The surface this binder covers is mostly helical: a patch of aromatic and aliphatic side chains with several arginines around it. It belongs to a bacterial holo-[acyl-carrier-protein] synthase, the enzyme that attaches the phosphopantetheine arm to acyl carrier protein. The binder is a nanobody of 112 residues. All the structures and binding effects described here come from prediction, and none from measurement.

The target sequence is: MIKGIGIDIVRIARMEQAIARWGTPFLTRIFHPEEIAYSQRQARPGQHFSARFAAKEALLKSLQTGIGSGIAWREIVVRTAPNGAPRLDLQGKARCIAEARGVRQIYLSLSHDQDYAIAQVILEGENR

The starting nanobody is: EVQLVESGGGLVQAGGSLRLSCVASGINIGLSMLAWYRQPPGNERDWVATIAGDYQKYADSVKGRFTVSRDNAKNTLYLQMNSLEPEDTATYYCWDFFSDIWGQGTLVTVSS

Predicted complex (target, then binder):
């Protein structure tokens, strides 16, 4: 059973401007250390940060909730599977909320062009 | 829906003080990353101050005179402006990074 769908689009220039203006305090508030390490190794880090932020936003929309529910941004972690596909790993409050709603599987797709990054999340779970 | 509503602008003499408020709805400002910008007449918007968690940062032109703060219970962002100068005359905007939403602005005029 589909438990939720979320999509988000992030203007890469906005992310790059925020990183330039606010620096490391900005990055560490939003991104898990593994996400930071991965993104900073890439040729265009802002593109990868934007995709990960879009993924976090899409996940929150799919749960019909926001950061005001006590979820920290870093609890919604984008990881890379062995086959190179991105996936979401939920920690802390984010995981608890998803489990309470009967979410069993989380599907993530990312895409980008020069100006935008987009993420789509589909939640699958128990029939309730 | 995210909405930001600035208030507290007005006419003030040089050397005076003024406190701006930005009341937020649709976000929890304690968890957000917020900034004040200002747009002097006929010019581009300039960054003034940023607040996120315990982090605060100020433009050099306002450092020591302006203080950004928030009241989580009222979901309100503040900008305390002291020792105002005529060059501080501008429309002041609050901005939320996560939603990319701007307020409509509040005009501050500093007279000699």
């Amino acid at each position: 059973m589909i438990k939720g769908i979320g999509i988000d689009i992030v203007r890469i220039a906005r992310m790059e401007q925020a990183i330039a203006r606010w620096g490391t305090p900005f990055l560490t508030r939003i991104f898990h250390p593994e996400e930071i390490a991965y993104s900073q190794r890439q040729a265009r880090p802002g593109q990868h940060f934007s995709a990960r932020f879009a993924a976090k936003e899409a996940l929150l929309k799919s749960l019909q909730t926001g950061i005001g529910s006590g979820i920290a941004w870093r609890e919604i972690v984008v990881r890379t599977a062995p086959n190179g596909a991105p996936r979401l790993d939920l920690q802390g409050k984010a995981r608890c909320i998803a489990e309470a709603r009967g979410v069993r599987q989380i599907y993530l797709s990312l895409s980008h062009d020069q100006d935008y990054a987009i993420a789509q999340v589909i939640l699958e779970g128990e029939n309730r | 829906e995210v909405q930001l509503v600035e208030s507290g602008g007005g006419l003030v003499q040089a050397g005076g003080s003024l406190r701006l408020s930005c009341v937020a709805s649709g976000i929890n400002i304690g968890l957000s990353m917020l900034a004040w910008y200002r747009q002097p007449p006929g010019n581009e918007r300039d960054w003034v101050a940023t607040i996120a968690g315990d982090y605060q940062k100020y433009a050099d032109s306002v450092k020591g005179r302006f203080t950004v703060s928030r009241d989580n219970a009222k979901n309100t962002l503040y900008l305390q402006m002291n020792s105002l100068e005529p060059e501080d005359t501008a429309t002041y905007y609050c901005w939320d990074f996560f939603s990319d939403i701007w307020g409509q602005g509040t005009l501050v005029t500093v007279s000699s």

Residues are numbered sequentially along each chain, without an antibody numbering scheme. In the starting model, the nanobody's CDR1 forms backbone hydrogen bonds to target R29, while its M33 lies against target W22, F26, R29 and I30. From CDR2, T50 hydrogen-bonds to target W22, and Y55 covers target W22 and P25. CDR3 contributes W95, F97 and F98 to the nonpolar contact, and its D100 pairs with target R11 and R14. Each variant is made from the running best, initially this design, and compared with it.

The first variant combines A52V and G53Y in CDR2 with F97M in CDR3, and the modelled interface deteriorates. Binder A52 and G53 only graze target R29, whereas F97 sits among target R14, M15, A18, W22, F26 and F53. The variant has no reliable pose, so its contacts cannot be read. Crowding in CDR2 and loss of the ring are both possible causes, and the starting design stays.

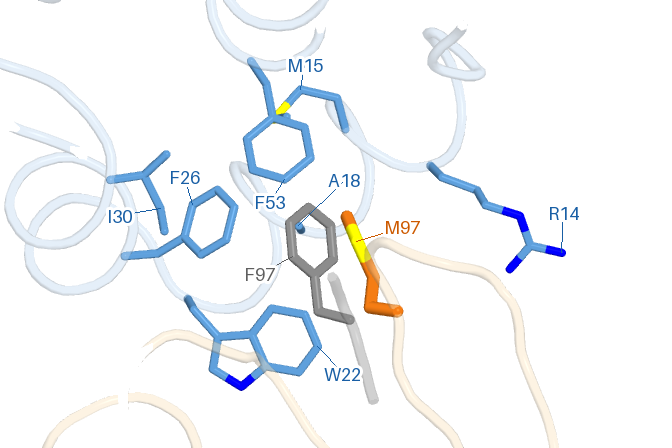
F97M beside target R14, M15, A18, W22, F26, I30 and F53, with the old side chain gray, the new one orange and target residues blue. In every panel, a dashed line is a polar contact in that particular model; the discussion ignores those that don't recur across predictions.

With F98D and D100G together in CDR3, the modelled interface also deteriorates. Binder F98 rests on target I30, F53 and W73, and D100 makes salt bridges to target R11 and R14. The variant cannot be placed with confidence, but chemistry suggests two costs: a carboxylate is brought to a nonpolar surface, and another is taken from its arginine partners. Neither substitution is kept.

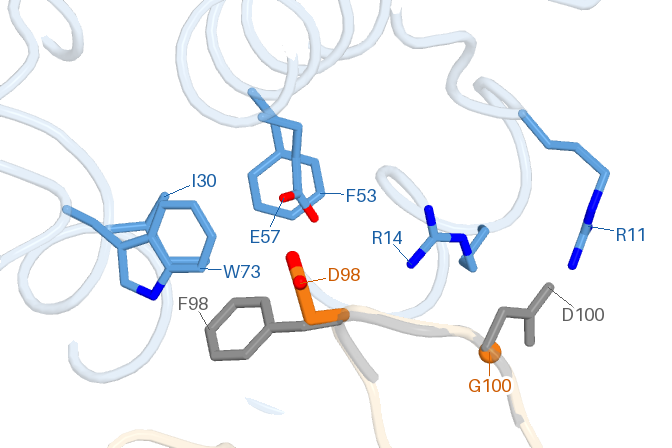
F98D and D100G, laid onto the earlier design's pose, near target R11, R14, I30, F53, E57 and W73.

G53D alone leaves the modelled interface essentially unchanged. Where the binder's glycine hardly reaches target R29, aspartate lies against it and forms a salt bridge. Elsewhere, binder F97 loses touch with target M15. An exposed ion pair often gains little because both partners give up water to form it, which may apply here. Glycine is retained.

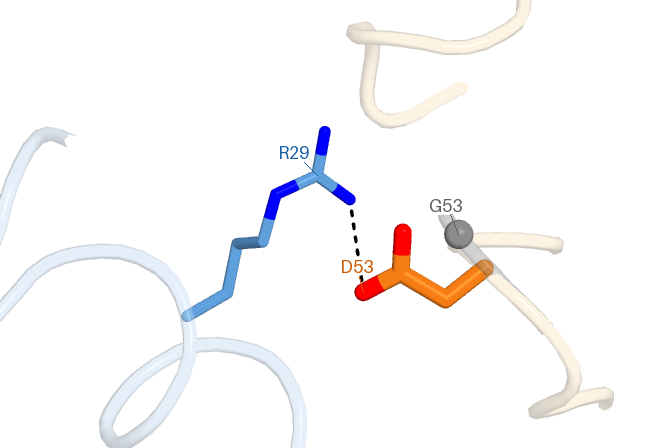
G53D next to target R29.

Next come Y55F in CDR2 and F98V in CDR3, and the modelled interface improves. Binder F55 covers target W22 and P25 just as tyrosine does, so the hydroxyl seems dispensable. V98 keeps target F53 and W73 but no longer reaches I30. The contacts do not explain the gain, nor show which substitution supplies it. Both enter the new running best.

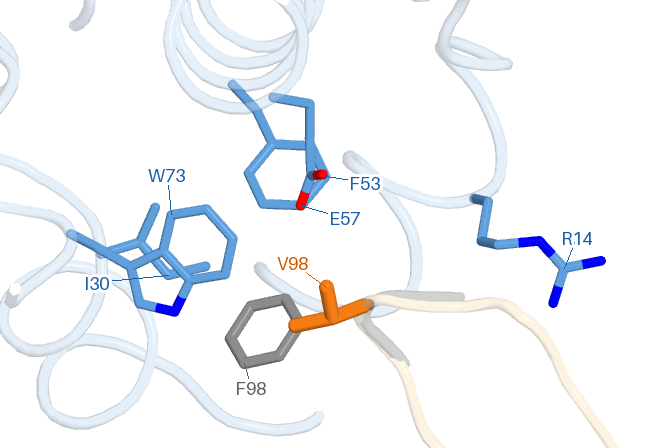
F98V with target R14, I30, F53, E57 and W73.

The CDR2 pair A52M and Q56K improves the modelled interface again. Alanine at binder position 52 only brushes target R29, but methionine extends across target P25, F26 and R29. A long, flexible, nonpolar side chain suits such a ledge of rings and arginine methylenes. Position 56 makes no lasting contact as either glutamine or lysine, so methionine is the likelier contributor, although it is not tested alone. Both are carried forward.

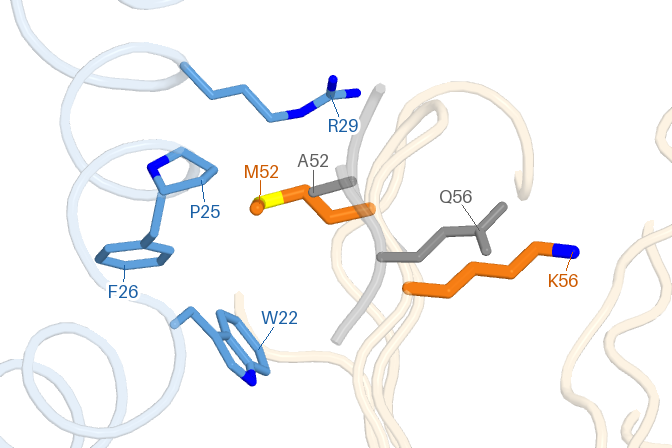
A52M and Q56K with target W22, P25, F26 and R29.

When F97M is made by itself, the modelled interface deteriorates sharply. Methionine preserves the backbone hydrogen bond to target R14 and still touches W22 and F26, but gives up the packing against R14, M15, A18 and F53. The binder's CDR1 picks up contacts with target R29, G68 and G70, while its M33, M52 and W95 lose touch with target W22, R29 and R14, respectively. Hydrophobicity alone appears insufficient in a pocket that a broad ring fills more completely. F97 stays.

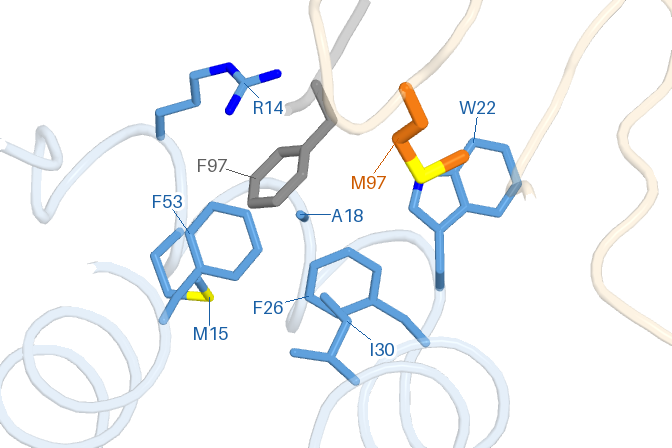
F97M among target R14, M15, A18, W22, F26, I30 and F53.

F97K likewise brings a large deterioration in the modelled interface, and is discarded. No dependable pose emerges. Lysine lacks the flat face of phenylalanine and would carry a positive charge into a largely nonpolar pocket beside target R14, which plausibly accounts for the loss.

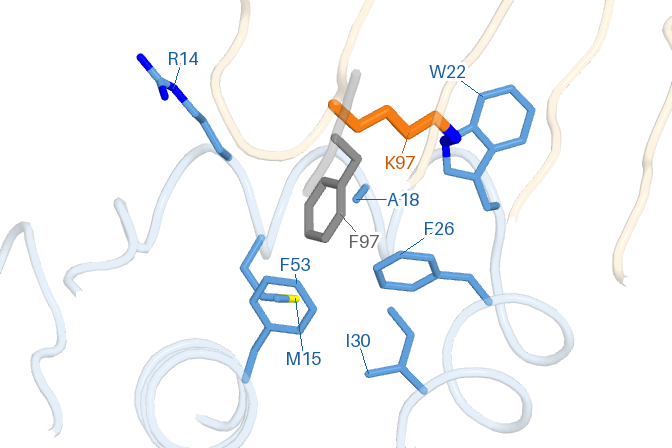
F97K with target R14, M15, A18, W22, F26, I30 and F53.

A variant carrying G30L, M52T and F97Y changes all three CDRs, and the modelled interface deteriorates greatly. Its pose is too uncertain to interpret. Leucine adds bulk where binder G30 skims target R29, threonine shortens the side chain that spans target P25, F26 and R29, and tyrosine adds a hydroxyl to the pocket ring. Any of these could be responsible, and none is kept.

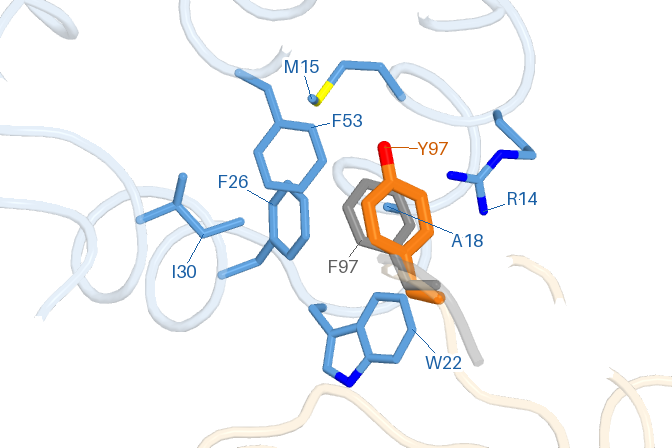
F97Y with target R14, M15, A18, W22, F26, I30 and F53.

The CDR1 substitutions L31I and S32G make no appreciable difference to the modelled interface. Binder I31 reproduces leucine's backbone hydrogen bond to target R29 and its contact with target I67. Glycine at position 32 loses only a marginal touch on R29. A bond made by the backbone can survive a change of side chain, as it does here. The running best stands.

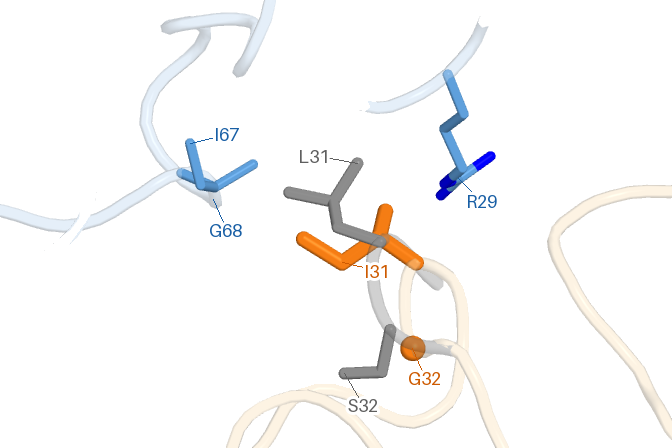
L31I and S32G near target R29, I67 and G68.

With the single substitution M33I in CDR1, the modelled interface improves. Isoleucine holds methionine's contacts with target W22, F26, R29 and I30, though not the one with W73. The gain therefore does not come from reaching more residues. A branched side chain has fewer conformations to lose on binding and may fit this nonpolar patch more snugly. I33 joins the running best.

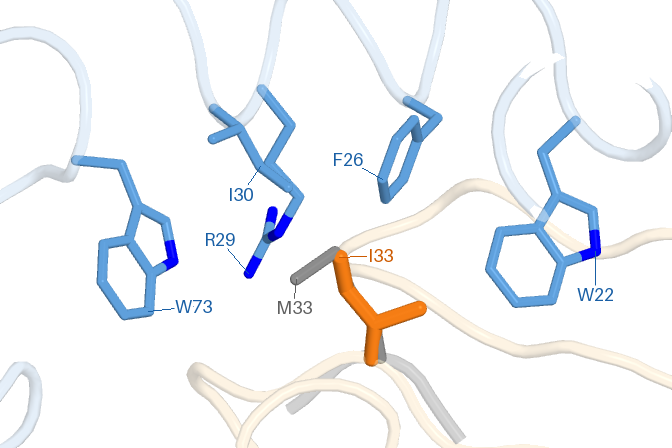
M33I against target W22, F26, R29, I30 and W73.

Combining L31I, G53T and F97Y makes the modelled interface deteriorate. Binder I31 again behaves like leucine, and T53 remains at the fringe of target R29. Y97 keeps the backbone hydrogen bond and most of the pocket but loses target M15 and F53. Binder M52 and W95 also slip from target R29 and R14, respectively. The hydroxyl is the main suspect, since it is costly to bury without a partner, but it is not isolated here. The variant is dropped.

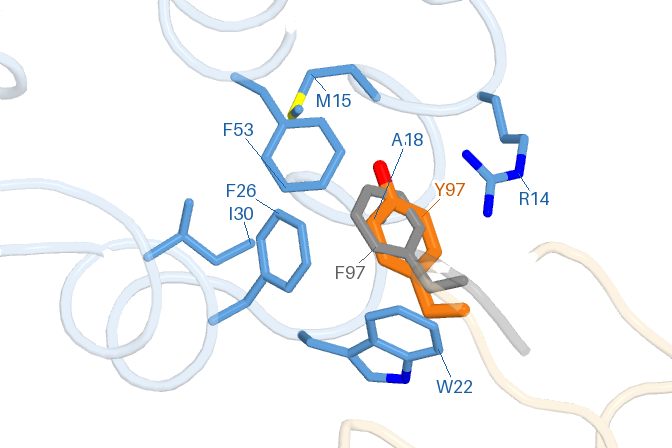
F97Y among target R14, M15, A18, W22, F26, I30 and F53.

The modelled interface deteriorates under I33V and D100E as well. Valine, one carbon smaller, keeps target W22 and F26 but falls short of R29 and I30. Glutamate retains the salt bridge to target R14 and loses the one to R11. Binder W95 also parts from target R14, and F97 from M15. Both substitutions are conservative, yet each sheds contacts, and neither is adopted.

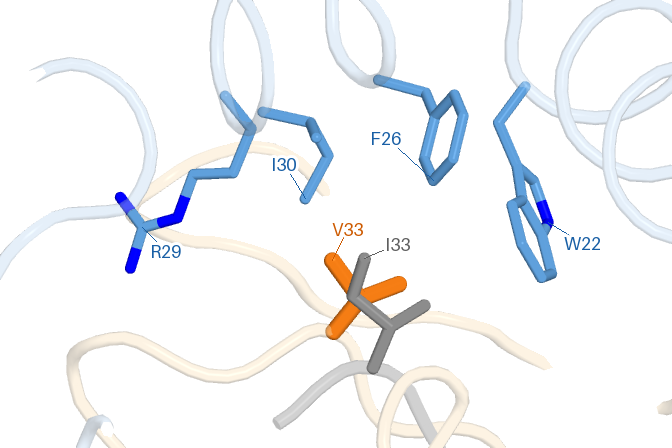
I33V with target W22, F26, R29 and I30.

After F97W, the modelled interface is about level with the running best. Tryptophan keeps the backbone hydrogen bond and reaches the same target residues as phenylalanine, including M15 and F53. Binder G30 gains a backbone hydrogen bond to target R29, while I33 loses R29 and W95 loses target R14. The pocket seems to accept a larger aromatic ring without rewarding it, so F97 remains.

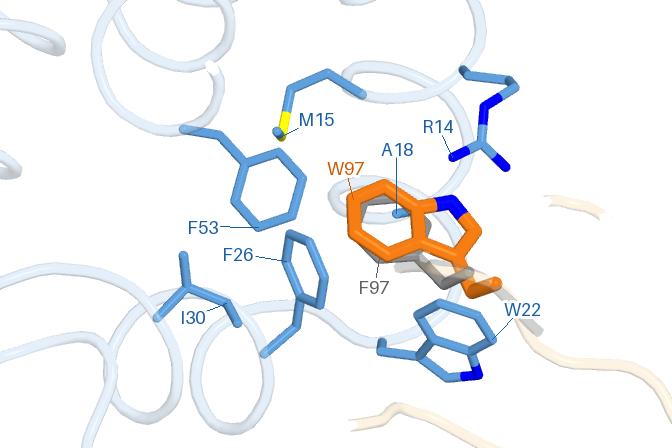
F97W among target R14, M15, A18, W22, F26, I30 and F53.

L31S, G53A and S99R, one in each CDR, together improve the modelled interface. Binder S31 maintains the backbone hydrogen bond to target R29 and the contact with I67. A53 still only grazes R29, and position 99 has no stable partner before or after. The one addition is that binder I33 now reaches target W73. A subtle shift of the loops is possible, but the contacts leave the gain largely unexplained. All three pass into the running best.

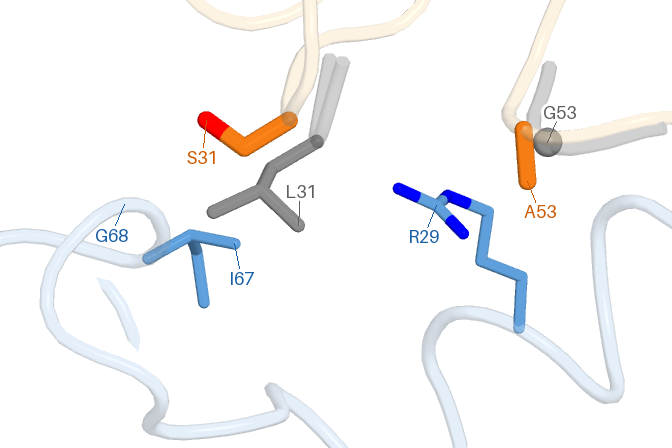
L31S and G53A near target R29, I67 and G68.

With F55L and V98R, the modelled interface deteriorates severely. Binder L55 touches target P25, as F55 does in the running best. R98 keeps valine's contact with target W73 and adds a salt bridge to target E57. Binder K57 and F97 gain target W22 and I30, respectively, but S31 loses target I67 and I33 loses W73. The long, charged arginine may disturb CDR1 packing, though the loss of the ring at position 55 could also matter. Despite the new salt bridge, the pair is rejected.

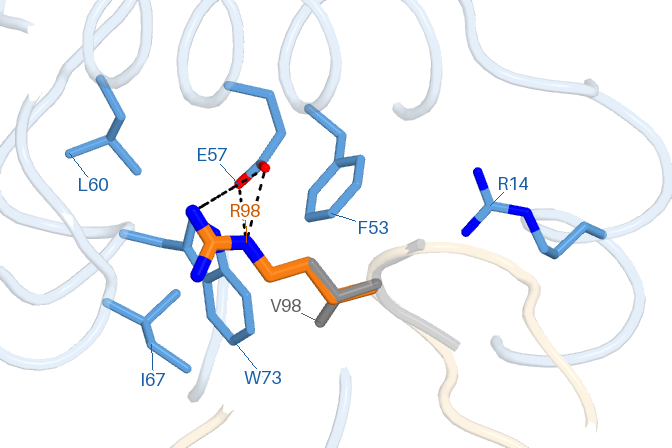
V98R with target R14, F53, E57, L60, I67 and W73.

Pairing N28H in CDR1 with F97V produces a steep deterioration in the modelled interface, and no trustworthy pose. Binder N28 has only a glancing contact with target G68, whereas F97 fills the pocket. Valine is probably too short to span that space, although a cost from histidine cannot be excluded. Neither is retained.

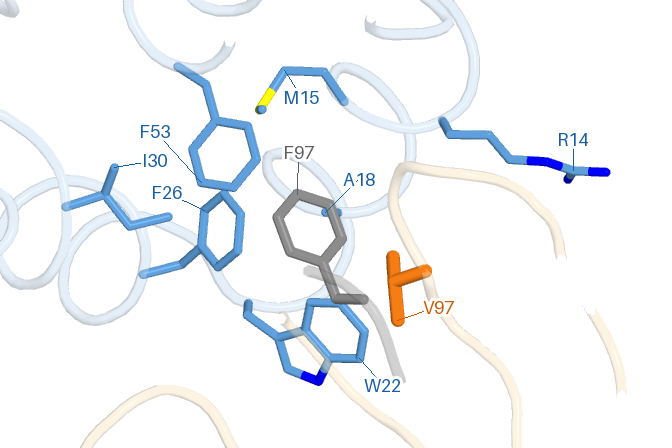
F97V with target R14, M15, A18, W22, F26, I30 and F53.

For S31A, I33V and F97Y together, the modelled interface deteriorates by a wide margin. Binder A31 keeps its backbone hydrogen bond but loses target I67. V33 retreats to target W22 and F26, giving up R29, I30 and W73, and Y97 again misses target M15 and F53. The losses may compound across neighbouring parts of the patch. The running best is unchanged.

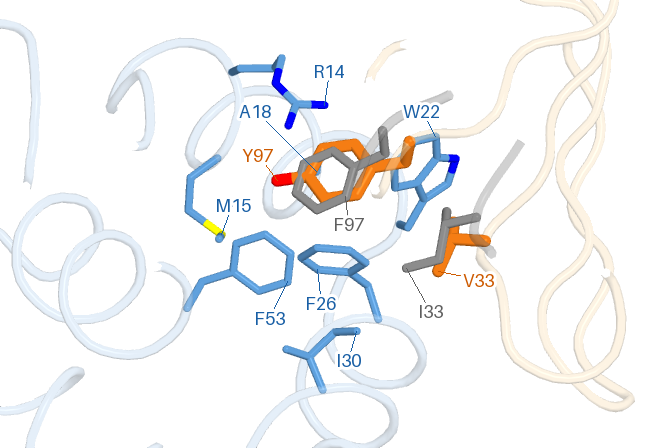
F97Y and I33V with target R14, M15, A18, W22, F26, I30 and F53.

S31G with F97V also makes the modelled interface deteriorate heavily, leaving the binder's position uncertain. Glycine removes the side chain that meets target I67 and may loosen CDR1. Valine at position 97 is shared with the N28H variant, which points to an underfilled pocket without proving it. This pair is set aside.

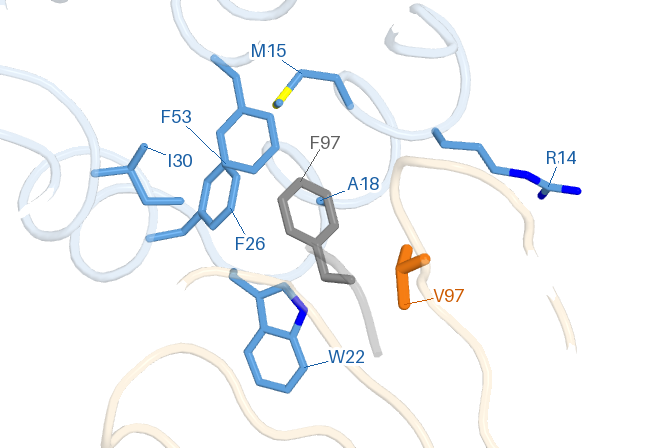
F97V beside target R14, M15, A18, W22, F26, I30 and F53.

The best design overall is the one formed by adding L31S, G53A and S99R. It also carries M33I, A52M, Y55F, Q56K and F98V, and its confidently modelled interface is greatly improved over the start.

Its sequence is: EVQLVESGGGLVQAGGSLRLSCVASGINIGSSILAWYRQPPGNERDWVATIMADFKKYADSVKGRFTVSRDNAKNTLYLQMNSLEPEDTATYYCWDFVRDIWGQGTLVTVSS

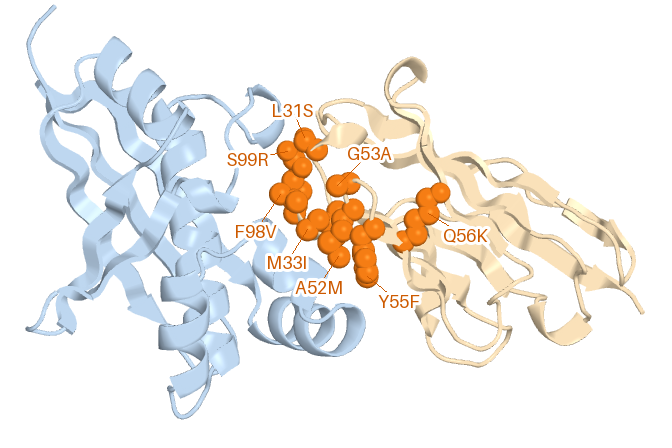
The final complex, with the target pale blue, the binder pale orange and side chains that differ from the start as orange spheres.

Above all, the predictions favor an aromatic ring at binder position 97, in the pocket formed by target R14, M15, A18, W22, F26 and F53. Phenylalanine and tryptophan serve about equally. Methionine and lysine are each very costly, and every variant containing tyrosine or valine there fares worse, though always alongside other substitutions.

Around that pocket, the models favor nonpolar side chains of suitable reach: isoleucine at binder position 33 against target W22, F26, R29, I30 and W73, methionine at 52 across target P25, F26 and R29, phenylalanine at 55 on target P25, and valine at 98 on target W73. Of these, only the gain from isoleucine is shown on its own. Target W22 is further enclosed by binder T50, M52 and W95.

The polar contacts of the best model lie largely on the target's arginines. Binder D100 pairs with target R11 and R14, the backbone at position 31 bonds to target R29, and binder Y37, W47 and K57 engage target R21. The predictions argue for preserving these, and against shortening positions 33 or 97 or placing a charge at 97 or 98. They also give no reason to pursue a salt bridge for its own sake, since neither the added one to target R29 nor that to target E57 comes with a better modelled interface.